Target, an Hpt domain-containing protein from Corallincola: MNTSCLSEETLEKLLADTGIALWPQLRTCFIDEAQSRVEALSNCSNDRQLLLRESHTLCTSGATFGAIVLSECAGRIEGLALAGSPEEINELIAQLERLWQQTQSELLAYQPKEP

Starting nanobody binder, numbered sequentially rather than by an antibody scheme: QVQLVESGGGLVQAGDSLRLSCAASGRTFRKYLMAWFRQAPGKEREFVAAIIWKYGDTYYADSVRGRFTISKDNAKNTVNLRMNSLKSEDTAIYYCAAFVLEDDPGGYPSPFKLYWGQGTQVTVSS

Predicted starting complex, target first:
């Protein structure tokens, strides 16, 4: 069922009330916001409060849009933000960047069906 | 928790104009997108217009393109729908919707949520 970065069940629930008409616009909103947060995390070397806020926000917004793999990675960064090893945080940020590219591609390809 | 309140509906003649407003209130939140939908008697709710809050980009259903204009007012936290050249097929309950990410007082945003207003009736007599 979940062989990708996306949860189709979550996306179907998100679109259930509005139908599929707004999907292109909702997708654009999420992609723009997620891109900004990934960029902030990538440029965040010593600011642990910024790490915490950006990773938490990406974790929660990703979960809402069914980006469950991205959300899990952001959650791991969140868990390390205040006191974790800089090396481990940097490794997770690199993983987040790769997962973001895959997630973005999958979101752009997703074609919701009528409810 | 966000509340949306629509206003400006009413009874008008075909060819007239109306302006709907939707005021958003509640806890601190960041808007991704606000939209208008409508539901005519016996029909499914349908998309009318949307605005991307951050950038101001607008989108319209084909049936209203060129006649309706969506706009926002950041200071008043409102979205507006100017409806020109109204037709009888525009008769419907018009709903405001918002797709938002709420900030709590501690700076932890809530999950992205969809909110709906109560609706305002627009009736266009021929």
């Amino acid at each position: 069922m979940n062989t990708s970065c996306l949860s189709e069940e979550t996306l179907e629930k998100l679109l259930a009330d509005t139908g599929i008409a707004l999907w292109p616009q909702l997708r654009t909103c999420f992609i723009d916001e997620a891109q900004s947060r990934v960029e902030a995390l990538s440029n965040c070397s010593n600011d642990r409060q910024l790490l915490l806020r950006e990773s938490h926000t990406l974790c929660t917004s990703g979960a809402t849009f069914g980006a469950i793999v991205l959300s899990e990675c952001a959650g791991r960064i969140e868990g390390l933000a205040l006191a974790g090893s800089p090396e481990e945080i940097n490794e997770l940020i690199a993983q987040l960047e790769r997962l973001w590219q895959q997630t973005q591609s999958e979101l752009l390809a997703y074609q919701p069906k009528e409810p | 928790q966000v509340q949306l309140v629509e206003s400006g509906g009413g009874l008008v003649q075909a060819g007239d104009s109306l302006r709907l407003s939707c005021a958003a209130s509640g806890r601190t939140f960041r808007k991704y997108l606000m939209a208008w939908f409508r539901q005519a008697p016996g029909k499914e709710r349908e998309f009318v217009a949307a605005i991307i809050w951050k950038y101001g980009d607008t989108y319209y259903a084909d049936s209203v393109r060129g006649r309706f204009t969506i706009s926002k007012d950041n200071a008043k936290n409102t979205v507006n729908l100017r409806m020109n050249s109204l037709k009888s097929e525009d008769t419907a309950i018009y709903y405001c919707a918002a797709f938002v990410l709420e900030d709590d007082p501690g700076g932890y945003p809530s999950p992205f949520k969809l909110y709906w207003g109560q609706g305002t009736q627009v009736t266009v007599s021929s």

Every structure and outcome here is computed, not measured.

The binder's Leu114, in CDR3, rests against target Asp17 and Thr18. Does Leu114Phe make the modelled association less stable?

Prediction: No, association becomes more stable, and this mutant becomes the parent, the design on which further substitutions are made. Phe114 keeps target Thr18 and trades Asp17 for Leu26. A leucine is probably a better partner than a carboxylate for a nonpolar side chain.

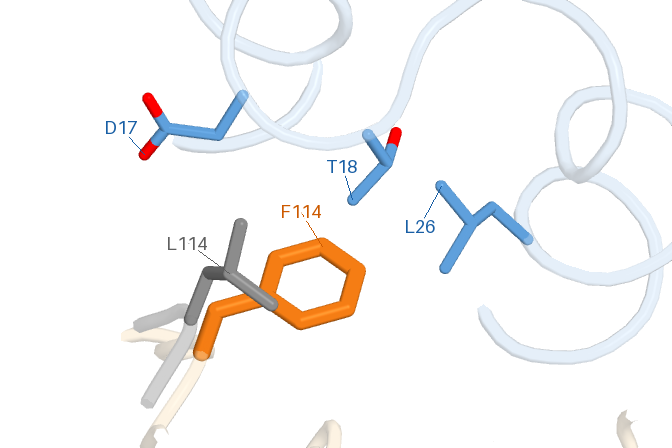
Leu114Phe, with the old side chain gray, the new one orange, and target Asp17, Thr18 and Leu26 blue. In every panel, a dashed line is a polar contact in that particular model; the text counts only contacts that most of the models share.

The binder's Tyr55, in CDR2, only grazes target Asp32. True or false: the Tyr55Phe mutant is predicted to bind less tightly than the parent.

Prediction: True, it binds less tightly, and the parent stays. Phe55 finds no lasting contact, and the binder shifts on the target. Removing the hydroxyl may leave the ring with nothing to offer an acidic neighbour.

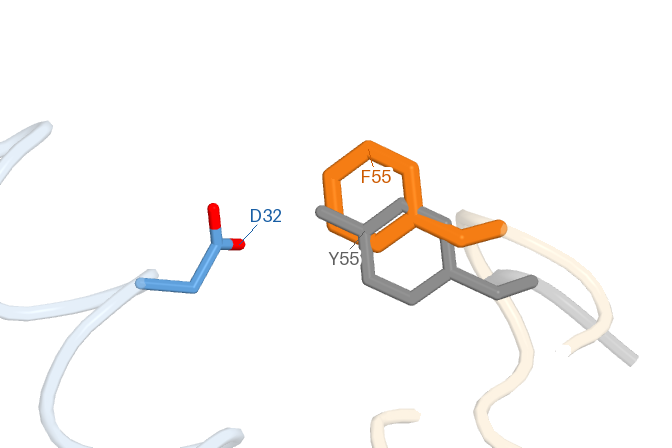
Tyr55Phe beside target Asp32.

Does Tyr55Arg, replacing the same tyrosine at the edge of target Asp32, push the expected affinity up or down?

Prediction: Up, and the substitution is kept. Arg55 forms a salt bridge with target Asp32 and lies against Thr28, while binder Leu33 gains contact with target Cys29 and binder Ile52 with target Thr28. A long, positive side chain seems to suit this acidic spot better than either ring.

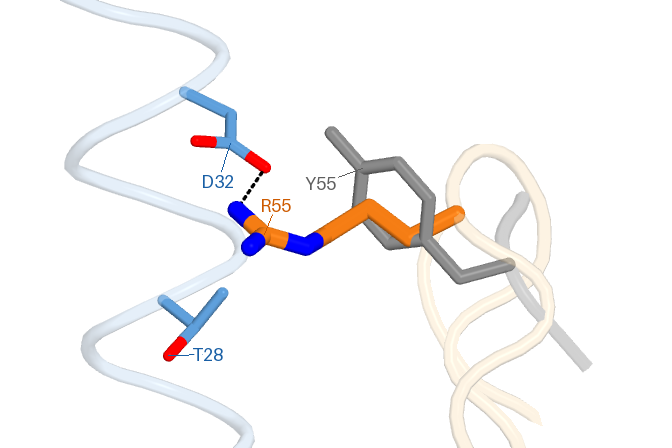
Tyr55Arg with target Thr28 and Asp32.

In CDR1, the binder's Tyr32 touches target Cys29 and Glu33 and hydrogen-bonds to the latter. Does Tyr32Ala affect predicted binding?

Prediction: It seems to: binding improves, and Ala32 joins the parent. Alanine retains only the contact with target Cys29, but binder Arg30 no longer sits close to target Arg37. Relief of crowding or of that charge repulsion may outweigh the lost hydrogen bond.

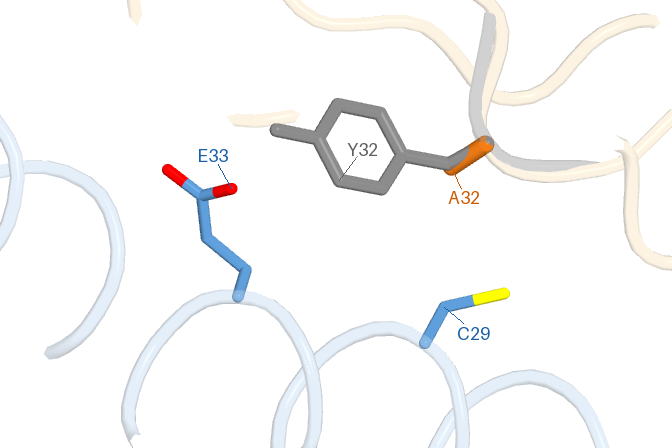
Tyr32Ala with target Cys29 and Glu33.

The binder's Phe114 now nestles among target Thr18, Leu22 and Leu26. Is Phe114Tyr expected to give a better binder, a worse one or an equivalent?

Prediction: A far worse binder, so Phe114 stays. Tyr114 keeps only target Thr18. Binder Lys31 replaces Arg30 in a salt bridge to target Glu33 and comes near target Arg37, while binder Ala32 loses target Cys29. The likely cause is the cost of placing a hydroxyl among leucine side chains, which cannot hydrogen-bond to it.

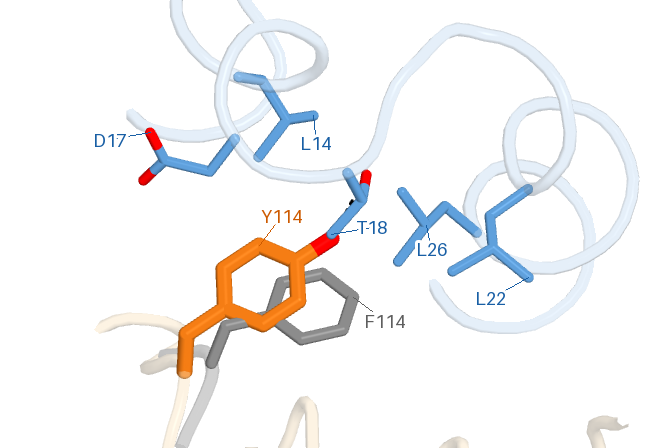
Phe114Tyr among target Leu14, Asp17, Thr18, Leu22 and Leu26.

The binder's Ile52, in CDR2, meets target Gln25, Thr28 and Cys29. Does Ile52Val sacrifice predicted binding strength?

Prediction: Yes, strength is sacrificed, and Ile52 is retained. Valine makes only a faint contact with target Cys29. Although similarly branched and nonpolar, it has one carbon fewer and appears too short to reach the helix well.

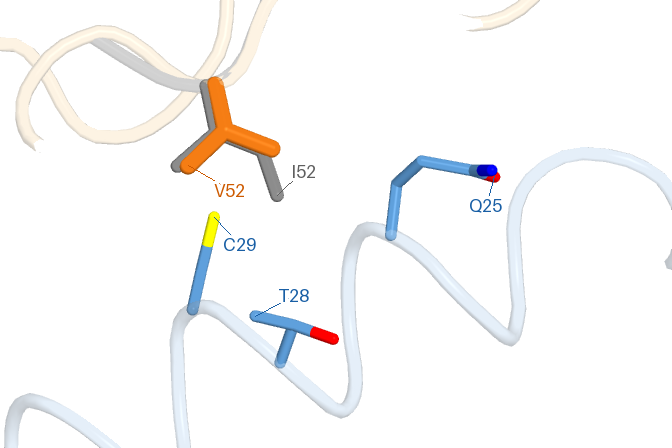
Ile52Val facing target Gln25, Thr28 and Cys29.

The binder's Arg55 lies along target Thr28 and pairs with target Asp32. Does Arg55Tyr make the modelled association less stable?

Prediction: Yes, association becomes much less stable, and Arg55 stays. The restored tyrosine has no consistent partner, and binder Ile52 loses target Thr28. This reversal supports the idea that the position needs arginine's charge and reach.

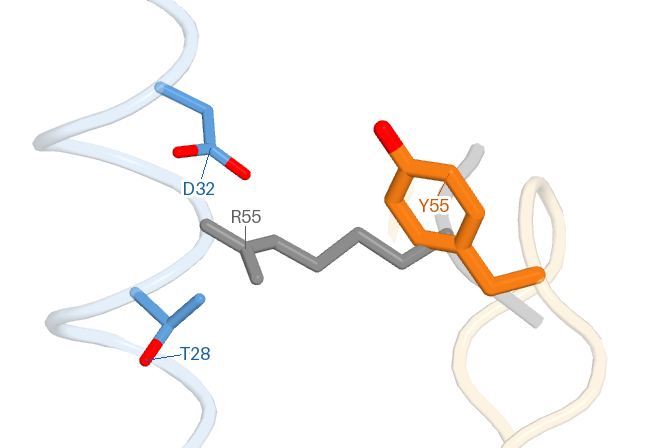
Arg55Tyr with target Thr28 and Asp32.

The binder's Lys54, in CDR2, makes no persistent target contact, while its Phe99, in CDR3, touches target Leu26 and Phe65. True or false: Lys54Arg + Phe99Tyr is predicted to bind less tightly than the parent.

Prediction: True, it binds less tightly, and neither substitution is kept. Arg54 stays unengaged, and Tyr99 has the same partners as before. Binder Leu33 gains target Leu26 and binder Phe112 gains target Thr57, but binder Ala32 and Leu33 both lose target Cys29, and binder Arg30 loses its salt bridge to target Glu33. A hydroxyl in nonpolar surroundings may be responsible, though this pair cannot isolate it.

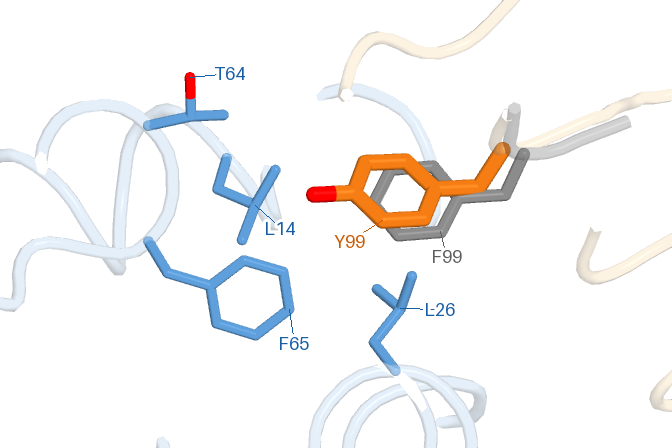
Phe99Tyr among target Leu14, Leu26, Thr64 and Phe65.

The binder's Leu33, in CDR1, sits against target Leu22, Gln25 and Cys29. Does Leu33Lys push the expected affinity up or down?

Prediction: Sharply down, so Leu33 stays. The mutant cannot be placed reliably on the target, leaving no contacts to interpret. Burying a charge on this largely nonpolar patch is probably too costly.

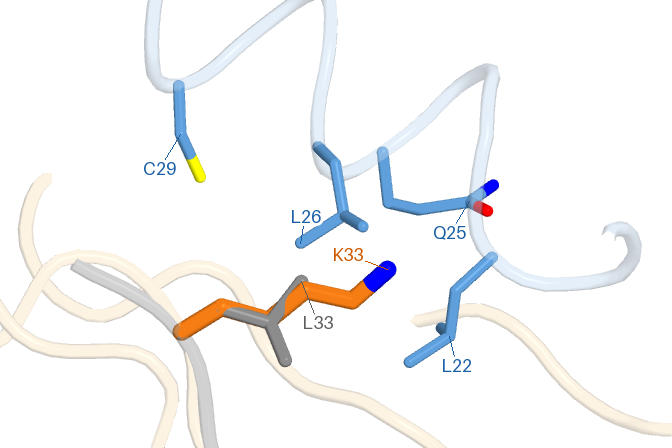
Leu33Lys laid onto the parent's pose, with target Leu22, Gln25, Leu26 and Cys29.

Does Leu33Arg, replacing the same leucine against target Leu22, Gln25 and Cys29, affect predicted binding?

Prediction: It seems to: binding weakens greatly, and the parent is unchanged. Again, no dependable arrangement of the complex emerges. Two long, positive side chains faring alike suggests that this site needs a compact, nonpolar one.

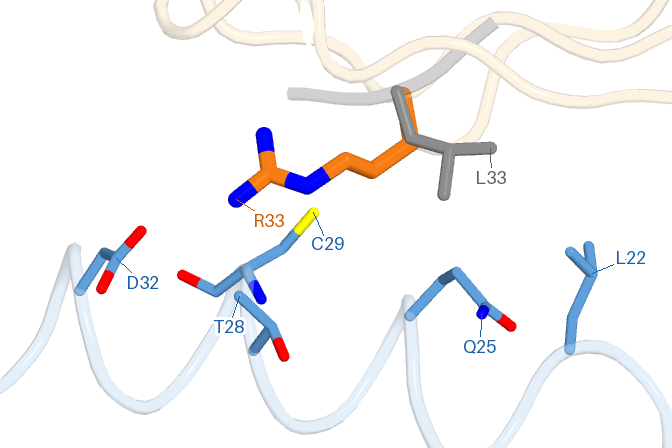
Leu33Arg laid onto the parent's pose, with target Leu22, Gln25, Thr28, Cys29 and Asp32.

In the binder's CDR3, Pro109 touches target Thr57 and Pro111 touches target Thr60. Is Pro109Gly + Pro111Ile expected to be better, worse or equivalent?

Prediction: A better binder, and both substitutions carry forward. Gly109 merely brushes target Arg53, His56 and Thr57, and Ile111 keeps target Thr60. Between them, binder Ser110 gains backbone hydrogen bonds to target Thr57 and Thr60. Removing two rigid prolines may let the loop settle against the helix, though neither change can be credited alone. The gain comes despite binder Arg30 again approaching target Arg37.

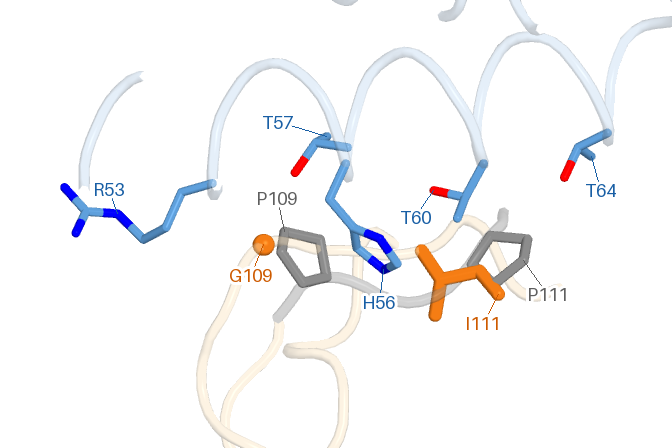
Pro109Gly + Pro111Ile along target Arg53, His56, Thr57, Thr60 and Thr64.

The binder's Tyr108, in CDR3, leans on target Leu52 and Arg53. Does Tyr108Arg sacrifice predicted binding strength?

Prediction: No, strength is roughly preserved, and the parent keeps Tyr108. Arg108 instead touches target His56 and forms a salt bridge with target Glu78. The new interactions may simply repay the lost packing.

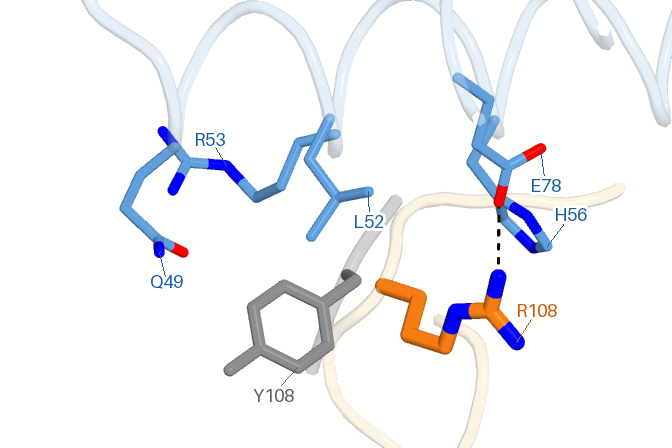
Tyr108Arg near target Leu52, Arg53, His56 and Glu78.

While binder Tyr108 touches target Leu52 and Arg53, Phe112 in the same loop lies among target Phe30, Glu33, Ser61 and Phe65. Does Tyr108Ser + Phe112Leu make the modelled association less stable?

Prediction: Yes, association becomes less stable, and the pair is dropped. Ser108 keeps only target Leu52, and Leu112 only target Ser61 and Phe65. Both smaller side chains probably bury less surface, so either could explain the decline.

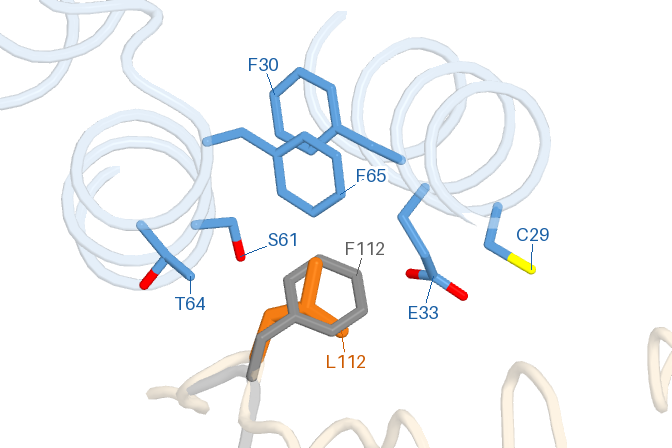
Phe112Leu among target Phe30, Glu33, Ser61 and Phe65.

Binder Ala32 touches target Cys29, and binder Ile111 touches target Thr60. True or false: Ala32Phe + Ile111Ser is predicted to bind less tightly than the parent.

Prediction: True, it binds less tightly, and the parent stands. Phe32 reaches target Cys29 and Glu33, while Ser111 scarcely meets target Thr60. Binder Arg55 loses target Thr28, and binder Leu101 moves from target Glu33 to Thr57. Renewed bulk at position 32, reduced packing at 111, or both may be to blame.

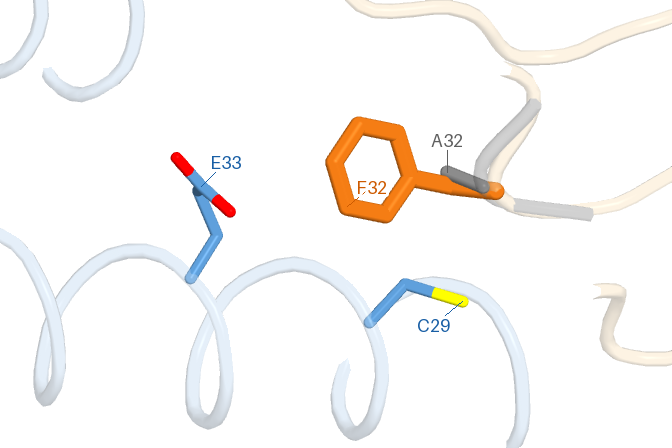
Ala32Phe with target Cys29 and Glu33.

The binder's Leu101, in CDR3, rests on target Glu33. Does Leu101Ile push the expected affinity up or down?

Prediction: Down, so Leu101 stays. Ile101 still touches target Glu33, and the contacts do not explain the result. Branching closer to the backbone might suit the loop less well.

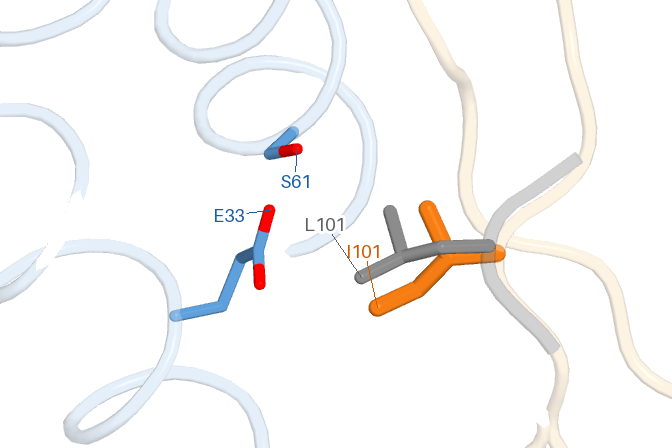
Leu101Ile near target Glu33 and Ser61.

The binder's Phe112 is surrounded by target Phe30, Glu33, Ser61 and Phe65. Does Phe112Trp affect predicted binding?

Prediction: It seems to: binding improves, and Trp112 enters the parent. It keeps all four partners, adds target Cys29 and hydrogen-bonds to target Ser61. Binder Leu33 gains target Leu26 and binder Phe37 gains target Thr18, although binder Phe114 loses target Leu22. The larger ring system probably fills the site more fully while supplying a hydrogen-bond donor that phenylalanine and leucine lack.

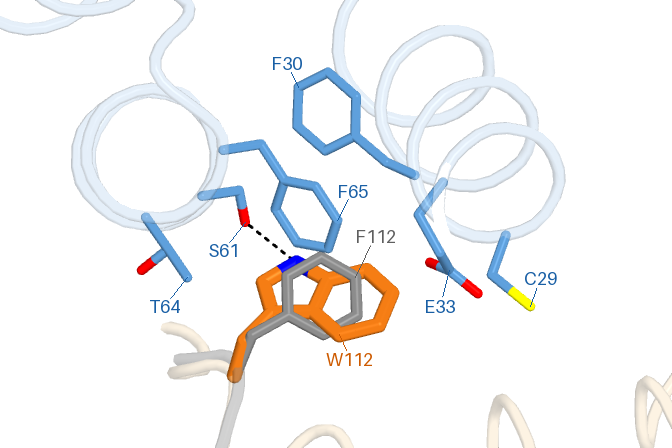
Phe112Trp among target Cys29, Phe30, Glu33, Ser61 and Phe65.

The binder's Asp57, in CDR2, and Gly106, in CDR3, have no regular target partners, while its Ser110 makes backbone hydrogen bonds to target Thr57 and Thr60. Is Asp57Glu + Gly106Ser + Ser110Tyr expected to be better, worse or equivalent?

Prediction: A better binder, and all three are kept. Ser106 hydrogen-bonds to target His56, and Tyr110 preserves the backbone bonds while adding packing against target Thr57. Binder Glu57 remains unengaged. The two CDR3 changes are the likelier contributors, but their effects cannot be separated.

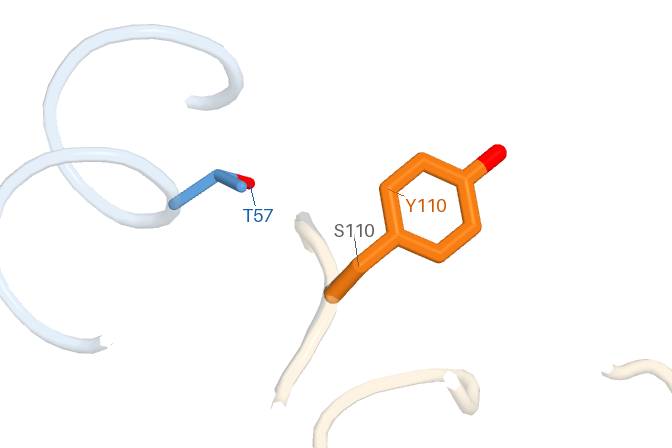
Ser110Tyr beside target Thr57.

Binder Ser106 hydrogen-bonds to target His56, and binder Tyr108 now touches target Leu52 and His56 and hydrogen-bonds to target Glu78. Does Ser106Asn + Tyr108Gln sacrifice predicted binding strength?

Prediction: No, strength is about the same, and the parent is retained. Asn106 holds no lasting contact, and Gln108 lies against target Leu52 and Arg53. Both hydrogen bonds vanish at little apparent cost, perhaps because water can satisfy these groups instead.

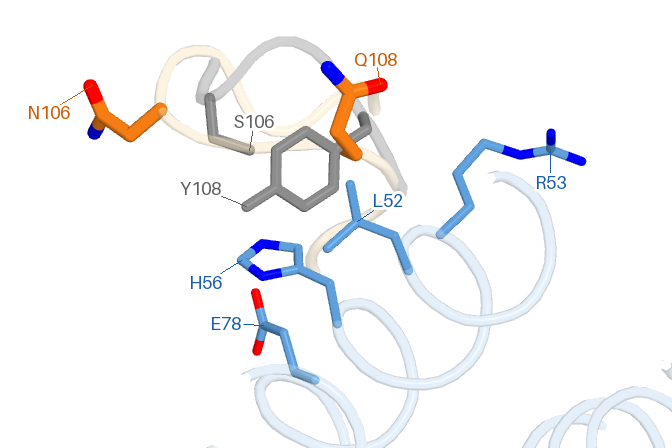
Ser106Asn + Tyr108Gln near target Leu52, Arg53, His56 and Glu78.

The best design overall carries Tyr32Ala + Tyr55Arg + Asp57Glu + Gly106Ser + Pro109Gly + Ser110Tyr + Pro111Ile + Phe112Trp + Leu114Phe. It is predicted to bind far better than the starting nanobody, and its interface is modelled with confidence.

Final sequence: QVQLVESGGGLVQAGDSLRLSCAASGRTFRKALMAWFRQAPGKEREFVAAIIWKRGETYYADSVRGRFTISKDNAKNTVNLRMNSLKSEDTAIYYCAAFVLEDDPSGYGYIWKFYWGQGTQVTVSS

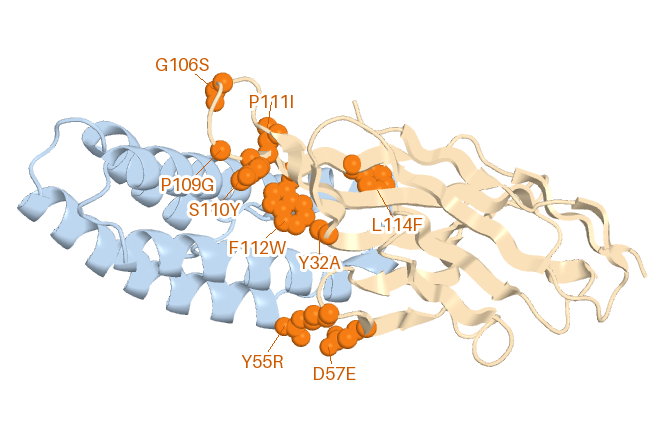
The final complex, with the target pale blue, the binder pale orange and the side chains that differ from the start as orange spheres.

Against this target, the predictions favor a nonpolar core, with binder Leu33, Phe99 and Phe114, helped by framework Phe37 and Phe47, covering the patch around target Thr18, Leu22 and Leu26. They favor a large aromatic at binder position 112, where tryptophan reaches target Phe30 and Phe65 and hydrogen-bonds to Ser61. Along target Gln25 to Glu33, they prefer isoleucine's reach at binder position 52, a small residue at 32, leucine at 101, and arginine at 55 to pair with target Asp32.

In CDR3, the predictions favor binder Gly109 and Ile111 together, with residue 110 making backbone hydrogen bonds to target Thr57 and Thr60, while binder positions 106 and 108 appear more tolerant. They argue most strongly against a positive charge at binder position 33, a hydroxyl on the ring at 114, and giving up the salt bridge at 55.